The target was a tRNA-splicing endonuclease subunit Sen15 domain-containing protein from the fungal order Cantharellales, possibly a single domain of it, with this sequence: MEGHPCVRDPLLELCIAHHVSYKYNDLQTVCARYPKHAQSLFQTYNDMIYVQQWVDVNVVEIAELSRAIVTGRKAADEPMRIVVPCSLSENLSIKWLNDVFQNCSPIPNEIWIGIVGDDSSMVYYKLSKGIVKPPM

The site was a largely helical surface with adjoining loops. The starting binder was a 119-residue nanobody (VHH): QVQLQESGGGLVQSGGSLRLSCAASRNLYLFPNMGWYRQAPGNQRELVASIDFFGKTEYVDSVKGRFTISRDIAENTVYLQMNSLNPEDTAVYYCKGTRYKGEGTVDYWGKGTQVTVSS

Predicted complex (target, then binder):
Amino acid sequence: MEGHPCVRDPLLELCIAHHVSYKYNDLQTVCARYPKHAQSLFQTYNDMIYVQQWVDVNVVEIAELSRAIVTGRKAADEPMRIVVPCSLSENLSIKWLNDVFQNCSPIPNEIWIGIVGDDSSMVYYKLSKGIVKPPM
Amino acid sequence: QVQLQESGGGLVQSGGSLRLSCAASRNLYLFPNMGWYRQAPGNQRELVASIDFFGKTEYVDSVKGRFTISRDIAENTVYLQMNSLNPEDTAVYYCKGTRYKGEGTVDYWGKGTQVTVSS
Repeated sequence: MEGHPCVRDPLLELCIAHHVSYKYNDLQTVCARYPKHAQSLFQTYNDMIYVQQWVDVNVVEIAELSRAIVTGRKAADEPMRIVVPCSLSENLSIKWLNDVFQNCSPIPNEIWIGIVGDDSSMVYYKLSKGIVKPPM
Repeated sequence: QVQLQESGGGLVQSGGSLRLSCAASRNLYLFPNMGWYRQAPGNQRELVASIDFFGKTEYVDSVKGRFTISRDIAENTVYLQMNSLNPEDTAVYYCKGTRYKGEGTVDYWGKGTQVTVSS
């Protein structure tokens, strides 16, 4: 794992440089690996950085779900959030949502779903663990 | 809907410079790739320069060192600075934007702007 400032990119700030360089290469690779989710992933990632101006934004692949999620903070002193990029046309089930929670370690109390519409609109929807009822 | 509008073309003498602009109707952060292509009469449209969203550029060999692609995300505009122009650069220049769609991509093209380099 590369931390920070372990990536010595002279064009970028330490953590931001590592963040940007790592995400640049990984995002294109991840989009190619999961083409069904490339649009939602690419758009959500860039929206979090350039529209919402989040920091510490990272792409995390979850093989069990055959997709990637994005993590980040609204500001340096805010908690890490998990955002699942989705297209408006996807069928989201309770089982699918439970699987997302179970594949995060430690299991989060909440996640966000970044929904990308056909018109490129973005809507973020918060889901709390109690709503999803992971334990039976 | 995506629309791309080029500007900045015109007539210039050999050795001169021009700066082309491509204004996008949608935010540039929606495009994993944007670029400039050109087509001279009787020829196929060819890549001149491209830039991905994270700033990685590519140039055809004939323009390396003379042309520079850049962008301004805040202004939703991609630029092509063309220096040391010669008559072989005479062509219609087109802006292209690529977006992810379905399991592939879709390209959007501008209407083109004429660049004419006189000897």

All structures and binding effects described here were computed, and none has been checked by experiment. Residues were numbered sequentially along each chain, not by an antibody scheme.

At the outset, the binder's CDR1 loop lay against target Phe42, Gln43, Asn46 and Val51 and reached target loop residues Asp119 and Ser120. CDR2 met the target around Tyr24, Leu27 and Gln28 and extended to Tyr50, while CDR3 covered target Cys31, Lys36, Ala38, Gln39 and Phe42. Each mutant was compared with its parent, the best design up to that point.

Given p.Phe54Leu in CDR2, the first mutant was expected to surpass the starting design in binding the target. Phe54 had rested against target Tyr24, Leu27 and Tyr45, whereas leucine made no lasting contact. Binder Phe53 shifted from target Asn46 and Tyr50 to Leu27 and Gln28, binder Tyr29 gained target Tyr50, and binder Arg26 lost its hydrogen bond to the target Asp119 backbone. The smaller side chain may have let its neighbor settle more favorably. This mutant became the parent.

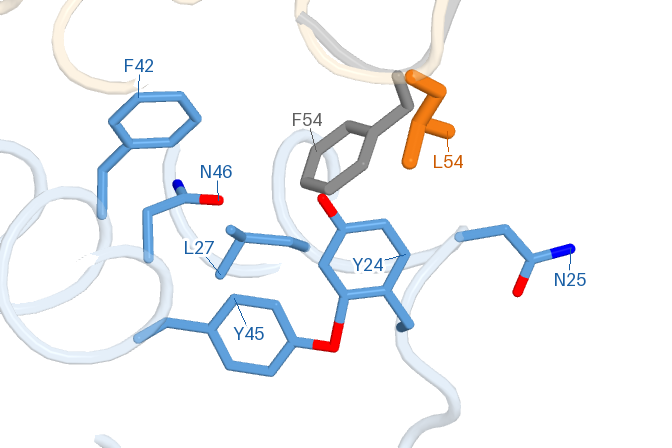
The p.Phe54Leu swap, with the old side chain in gray, the new one in orange, and target residues including Tyr24, Leu27 and Tyr45 in blue. The close-ups each come from a single predicted structure, whose polar contacts are dashed; the text follows the consensus of the predictions, so the two can differ.

When p.Tyr29Phe in CDR1 was modeled, the complex was severely destabilized. Tyr29 had lain against target Asn46, Tyr50 and Val51, and the mutant could not be placed reliably on the target. Only a hydroxyl had been removed, and it had no identified hydrogen bond, so the contacts did not explain the loss.

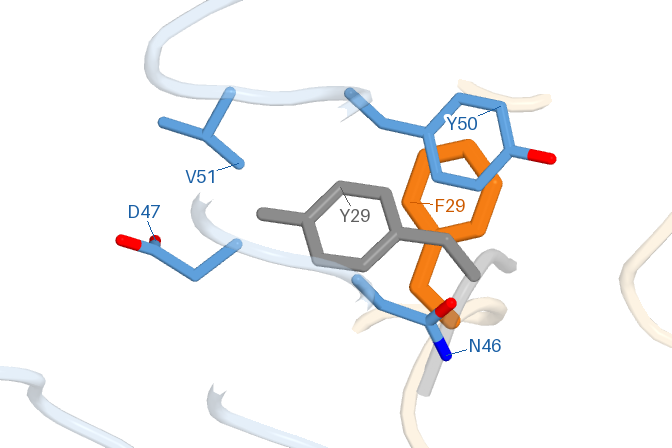
The p.Tyr29Phe swap beside target Asn46, Tyr50 and Val51.

As a variant of the same parent, p.Tyr29Pro was predicted to be a far weaker binder. No dependable binding geometry emerged to replace the tyrosine's contacts with target Asn46, Tyr50 and Val51. Proline restricts the backbone and lacks an amide hydrogen, either of which might have disturbed CDR1. Tyr29 was retained.

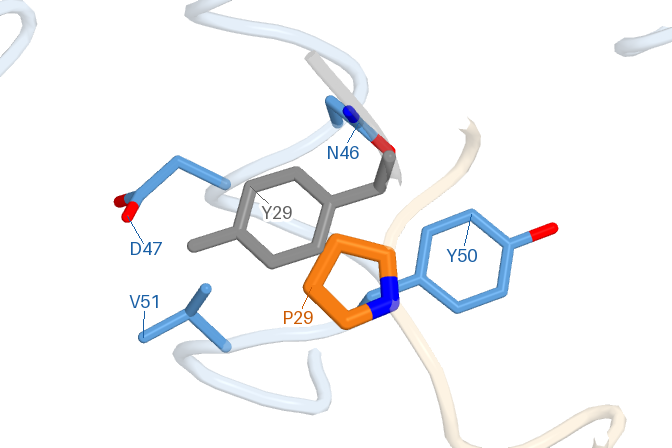
The p.Tyr29Pro swap with target Asn46, Asp47, Tyr50 and Val51.

With p.Asp52Leu in CDR2, the computed affinity appeared lower than the parent's. Both side chains only grazed target Gln28. However, binder Phe53 left target Leu27 and Gln28 and returned to Tyr50, while binder Arg26 regained its bond to target Asp119. This partial reversal of the earlier rearrangement suggested that Asp52 helped position its neighbor, and the swap was dropped.

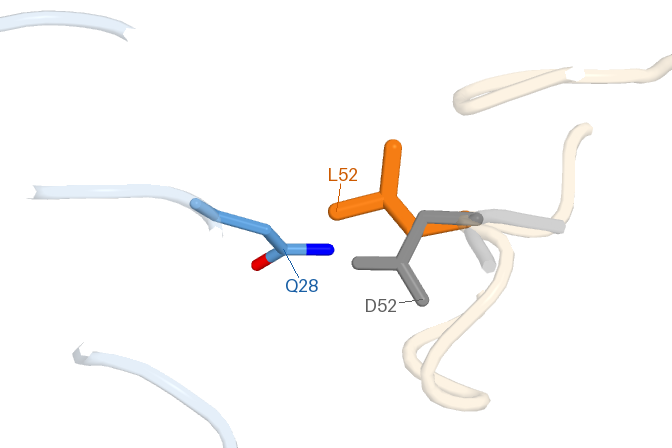
The p.Asp52Leu swap near target Gln28, with the parent superimposed on the mutant's pose.

Introduced into CDR2, p.Phe53Tyr was a predicted improvement for binding. The ring kept its contacts with target Leu27, Gln28 and Phe42, and the residue added a hydrogen bond to the backbone of Leu27. Tyrosine plausibly suited a spot where nonpolar side chains bordered accessible main-chain groups. The swap was carried forward alongside Leu54.

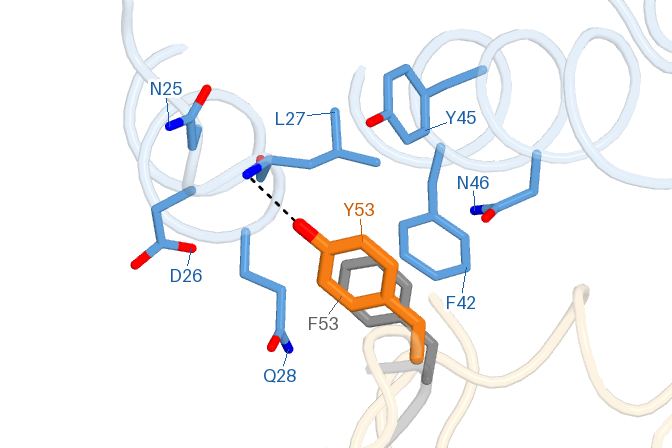
The p.Phe53Tyr swap among target Leu27, Gln28 and Phe42.

Given p.Tyr100Ala in CDR3, the mutant was expected to fall far short of the parent in binding. Tyr100 had nestled against target Cys31, Ala38, Gln39 and Phe42, and with alanine the binder's placement became uncertain. A methyl group probably could not cover this largely nonpolar patch. The parent was kept.

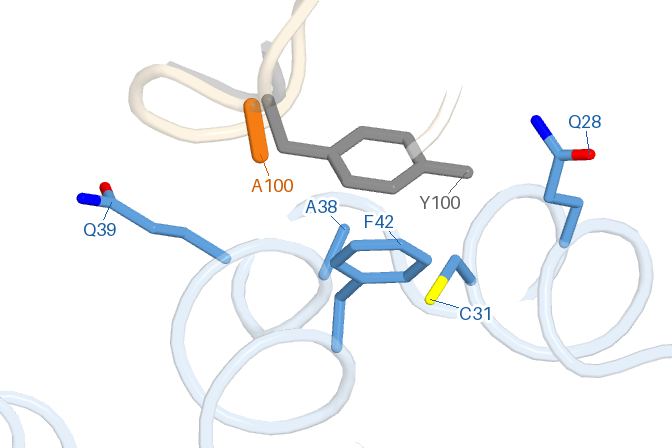
The p.Tyr100Ala mutant overlaid on the parent's pose, with target Cys31, Ala38, Gln39 and Phe42.

When p.Tyr53Thr was modeled, the complex was greatly destabilized, and no credible arrangement was found. Threonine also carries a hydroxyl, but it was presumably too short to reach the target Leu27 backbone while covering Leu27, Gln28 and Phe42 as the tyrosine had. Tyr53 stayed.

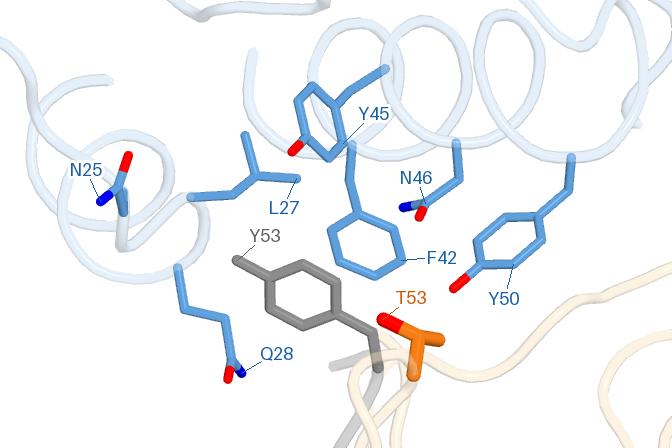
The p.Tyr53Thr mutant overlaid on the parent's pose, with target Leu27, Gln28 and Phe42.

As a variant of the parent, p.Tyr100Val was computed to be a much weaker binder and was discarded. Like the alanine mutant, it had no well-defined position on the target. Hydrophobic character alone therefore seemed insufficient: a short, branched side chain lacks the reach and flat face with which the ring had spanned target Cys31, Ala38, Gln39 and Phe42.

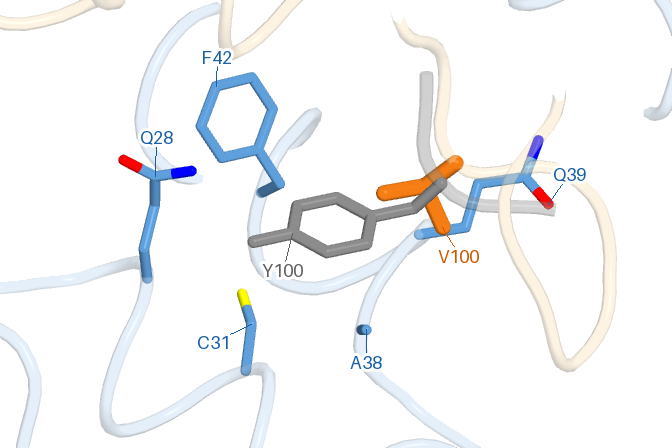
The p.Tyr100Val mutant placed on the parent's pose, beside target Cys31, Ala38, Gln39 and Phe42.

With p.Arg99Leu and p.Lys101Leu together in CDR3, the predicted affinity appeared lower than the parent's. Arg99 had formed a hydrogen bond to target Ser120, whereas Leu99 found no consistent partner. Position 101 only brushed target Gln39 before and after. The lost bond was one possible cause, but two positive charges also disappeared, and neither swap was examined alone. Neither was kept.

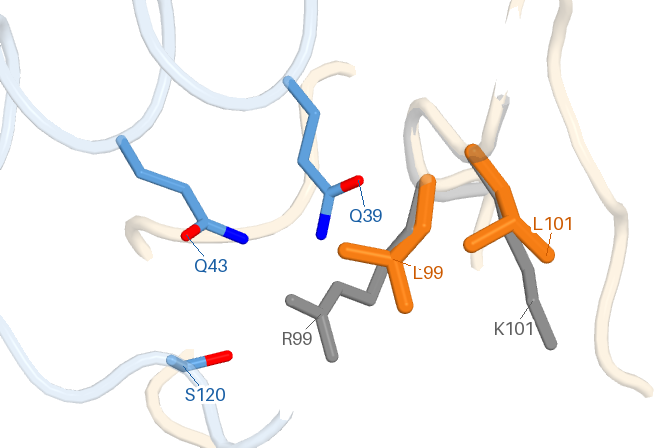
The p.Arg99Leu and p.Lys101Leu swaps with target Gln39, Gln43 and Ser120.

Introduced together, p.Leu30Asn in CDR1 and p.Leu54Ile in CDR2 were an improvement for modeled binding. Asn30 lay against target Gln43 as leucine had, now pairing one polar amide with another. Ile54 settled against target Tyr24 and Asn25, where Leu54 had only skimmed Asn25. Either change could have contributed, and both entered the new parent.

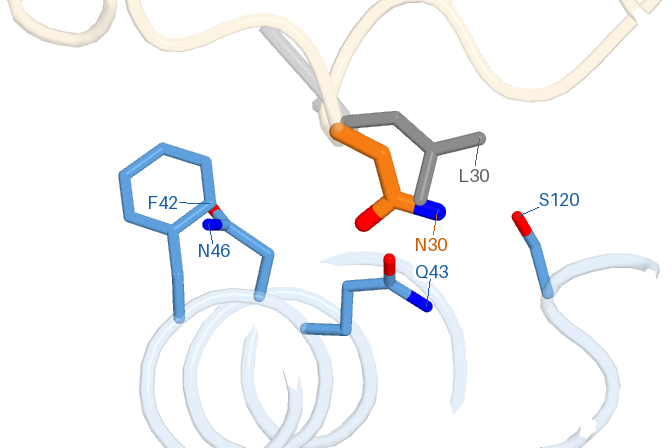
The p.Leu30Asn swap near target Phe42, Gln43, Asn46 and Ser120.

Given p.Tyr29Ile, the mutant was expected to roughly equal the parent in binding. Isoleucine kept contact with target Asn46 and Tyr50, lost Val51, and bonded to Asn46 through its own backbone. Binder Asn30 gained a hydrogen bond to target Ser120, while the bond from binder Arg26 to target Asp119, present again in this parent, was lost. A ring was thus dispensable here, which left the earlier phenylalanine result unexplained. The parent was unchanged.

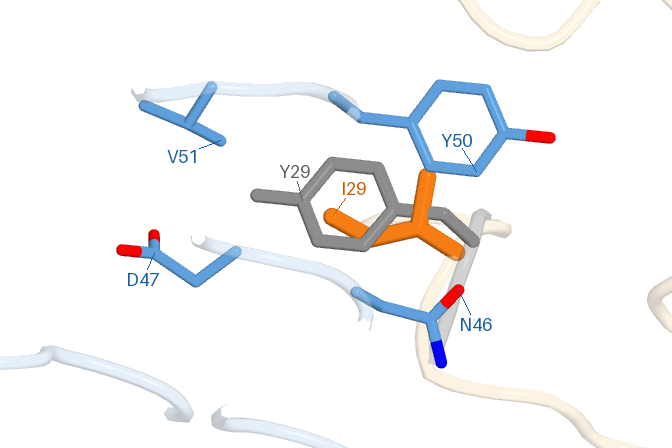
The p.Tyr29Ile swap beside target Asn46, Tyr50 and Val51.

When p.Ile54Phe was modeled, the complex was strongly destabilized. Ile54 had fitted against target Tyr24 and Asn25, but restoring the original phenylalanine left the binder without a trustworthy placement. As with the first mutant, the smaller aliphatic residue was favored, perhaps because a ring crowded the neighboring aromatic at binder position 53. Ile54 remained.

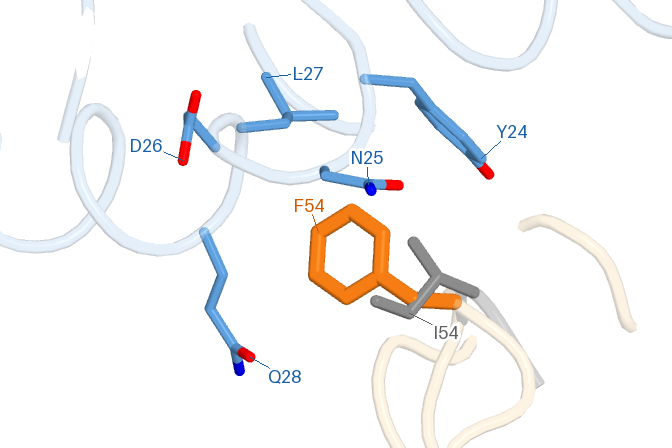
The p.Ile54Phe mutant overlaid on the parent's pose, with target residues Tyr24 through Gln28.

As a variant of the parent, p.Pro32Leu in CDR1 was predicted to be a stronger binder. Proline had contacted only target Phe42, whereas leucine kept that contact and also reached target Gln28. The longer side chain probably filled space between them, although release of proline's backbone constraint may also have helped. This mutant became the parent.

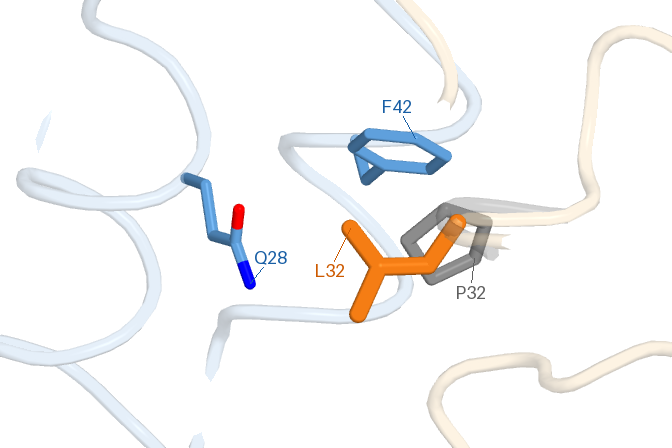
The p.Pro32Leu swap with target Gln28 and Phe42.

With p.Tyr53Phe, the estimated affinity seemed about the same as the parent's. In this parent, Tyr53 made hydrogen bonds to the target backbone at Tyr24, Asn25, Leu27 and Gln28. Phenylalanine gave these up but preserved the packing against target Tyr24, Leu27, Gln28 and Phe42. The ring apparently mattered most in this setting, although the contacts did not reveal why the hydroxyl had helped earlier. Tyr53 was retained.

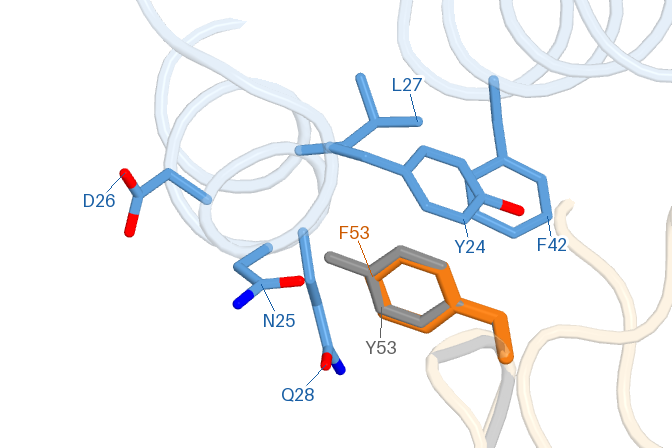
The p.Tyr53Phe swap among target Tyr24, Asn25, Leu27, Gln28 and Phe42.

Introduced into CDR3, p.Tyr100Phe was an essentially neutral change for predicted binding. Phenylalanine met the same target residues, Cys31, Ala38, Gln39 and Phe42. Taken with the alanine and valine mutants, this pointed to the ring as the important feature, with little contribution from the hydroxyl. The swap was not adopted.

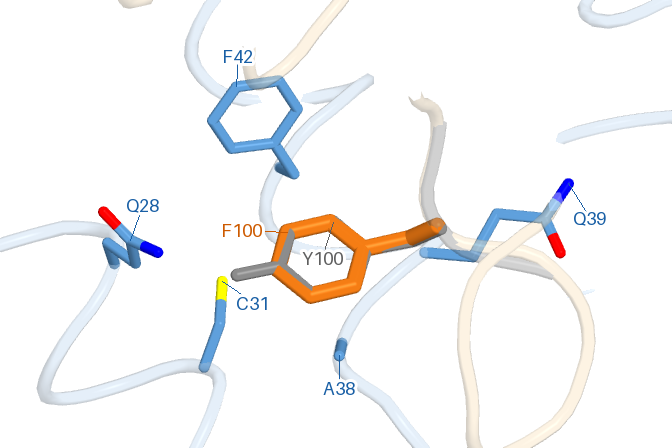
The p.Tyr100Phe swap against target Cys31, Ala38, Gln39 and Phe42.

Given p.Tyr53Thr, now in the parent carrying Asn30, Leu32 and Ile54, the mutant was expected to fall far short in binding. This time the complex could be modeled: threonine touched target Tyr24 and Phe42 but lost Leu27, Gln28 and the hydrogen bonds to the target backbone. Binder Arg26 also released target Asp119. The intervening gains had evidently not made the ring dispensable, and the parent stood.

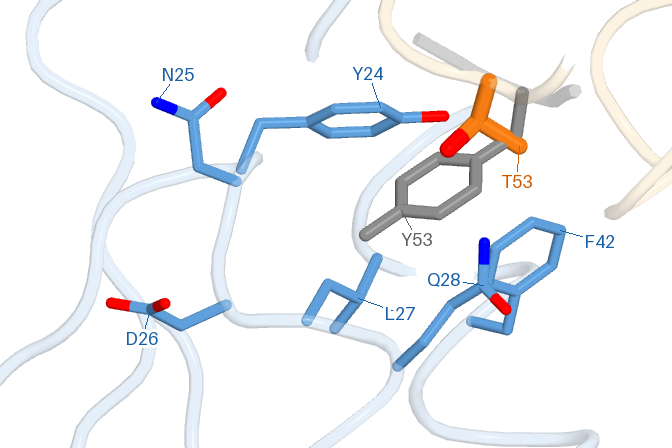
The p.Tyr53Thr swap with target Tyr24, Leu27, Gln28 and Phe42.

When p.Tyr29Ile was modeled in the Leu32 parent, the stability of the complex was largely unaffected. Both residues bonded to target Asn46 through their backbone and leaned on target Asn46 and Tyr50. Contact with target Val51 was again lost, while the backbone of binder Tyr53 gained a hydrogen bond to target Tyr24. The Val51 contact thus appeared expendable, but the swap was not carried forward.

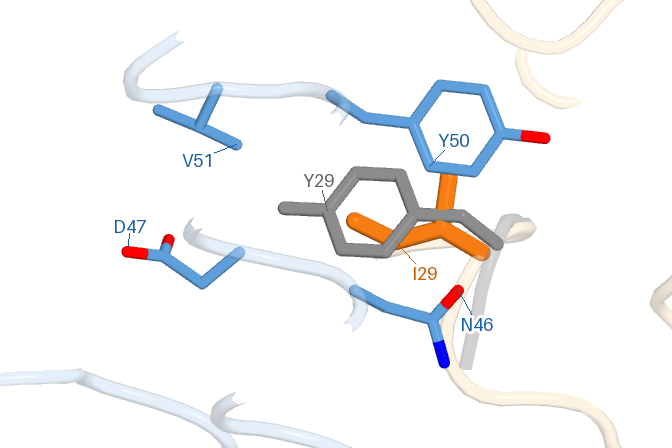
The p.Tyr29Ile swap near target Asn46, Asp47, Tyr50 and Val51.

As a variant of the parent, p.Phe31Gly in CDR1 was predicted to be a far weaker binder and was set aside. Phe31 had made only marginal contact with target Phe42, yet the mutant had no reliable binding mode. Direct contacts did not account for this. The ring may have supported the shape of CDR1, which a flexible glycine could have loosened.

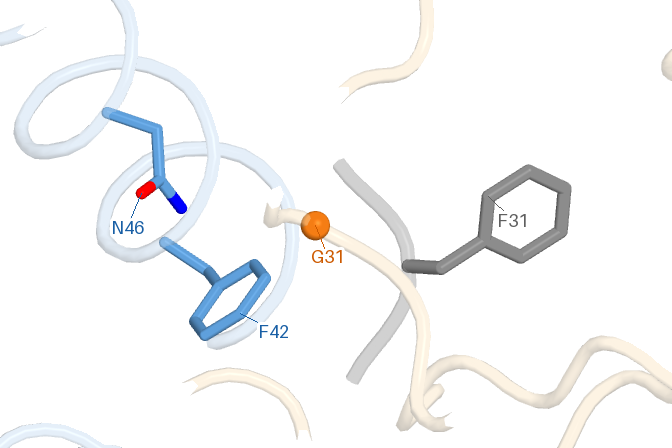
The p.Phe31Gly mutant overlaid on the parent's pose, with target Phe42 and Asn46.

The best design overall carried p.Leu30Asn, p.Pro32Leu, p.Phe53Tyr and p.Phe54Ile, and was predicted to bind far better than the starting nanobody. Its sequence was: QVQLQESGGGLVQSGGSLRLSCAASRNLYNFLNMGWYRQAPGNQRELVASIDYIGKTEYVDSVKGRFTISRDIAENTVYLQMNSLNPEDTAVYYCKGTRYKGEGTVDYWGKGTQVTVSS

Its interface was modeled with confidence. Binder Leu32, Tyr53 and Tyr100 converged on target Phe42, while binder Tyr29 and framework residue Ile73 both met target Tyr50. Elsewhere, binder Arg26 bonded to the target Asp119 backbone and binder Glu103 lay against target Lys36.

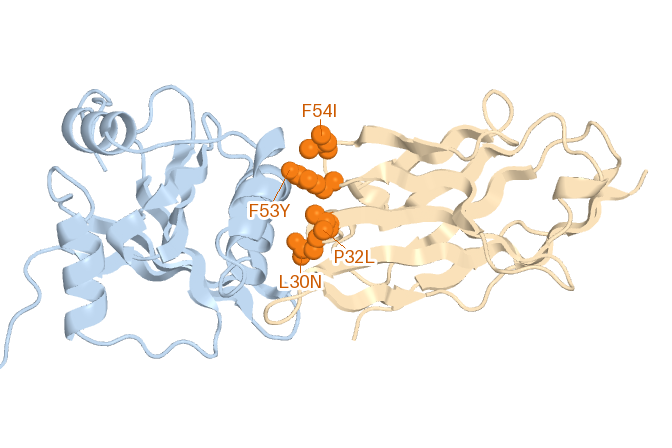
The whole final complex, with the target in pale blue, the binder in pale orange, and side chains that differ from the start as orange spheres.

Against this target, the predictions favored an interface carried by two aromatic binder residues: one at position 53, against target Tyr24, Leu27, Gln28 and Phe42, and one at position 100, against target Cys31, Ala38, Gln39 and Phe42. Tyrosine or phenylalanine served at either in the final design, though tyrosine had earlier been preferred at 53. Around them, the models favored leucine at binder position 32 and a medium-sized aliphatic residue at 54, with Ile54 and Asn30 supported only as a pair. Position 29 accepted tyrosine or isoleucine against target Asn46 and Tyr50. The predictions argued against short side chains at 53 or 100, phenylalanine at 54, and phenylalanine or proline at 29. They also disfavored leucine at 52, paired leucines at 99 and 101, and glycine at 31, so even residues with little direct target contact were not necessarily free to change.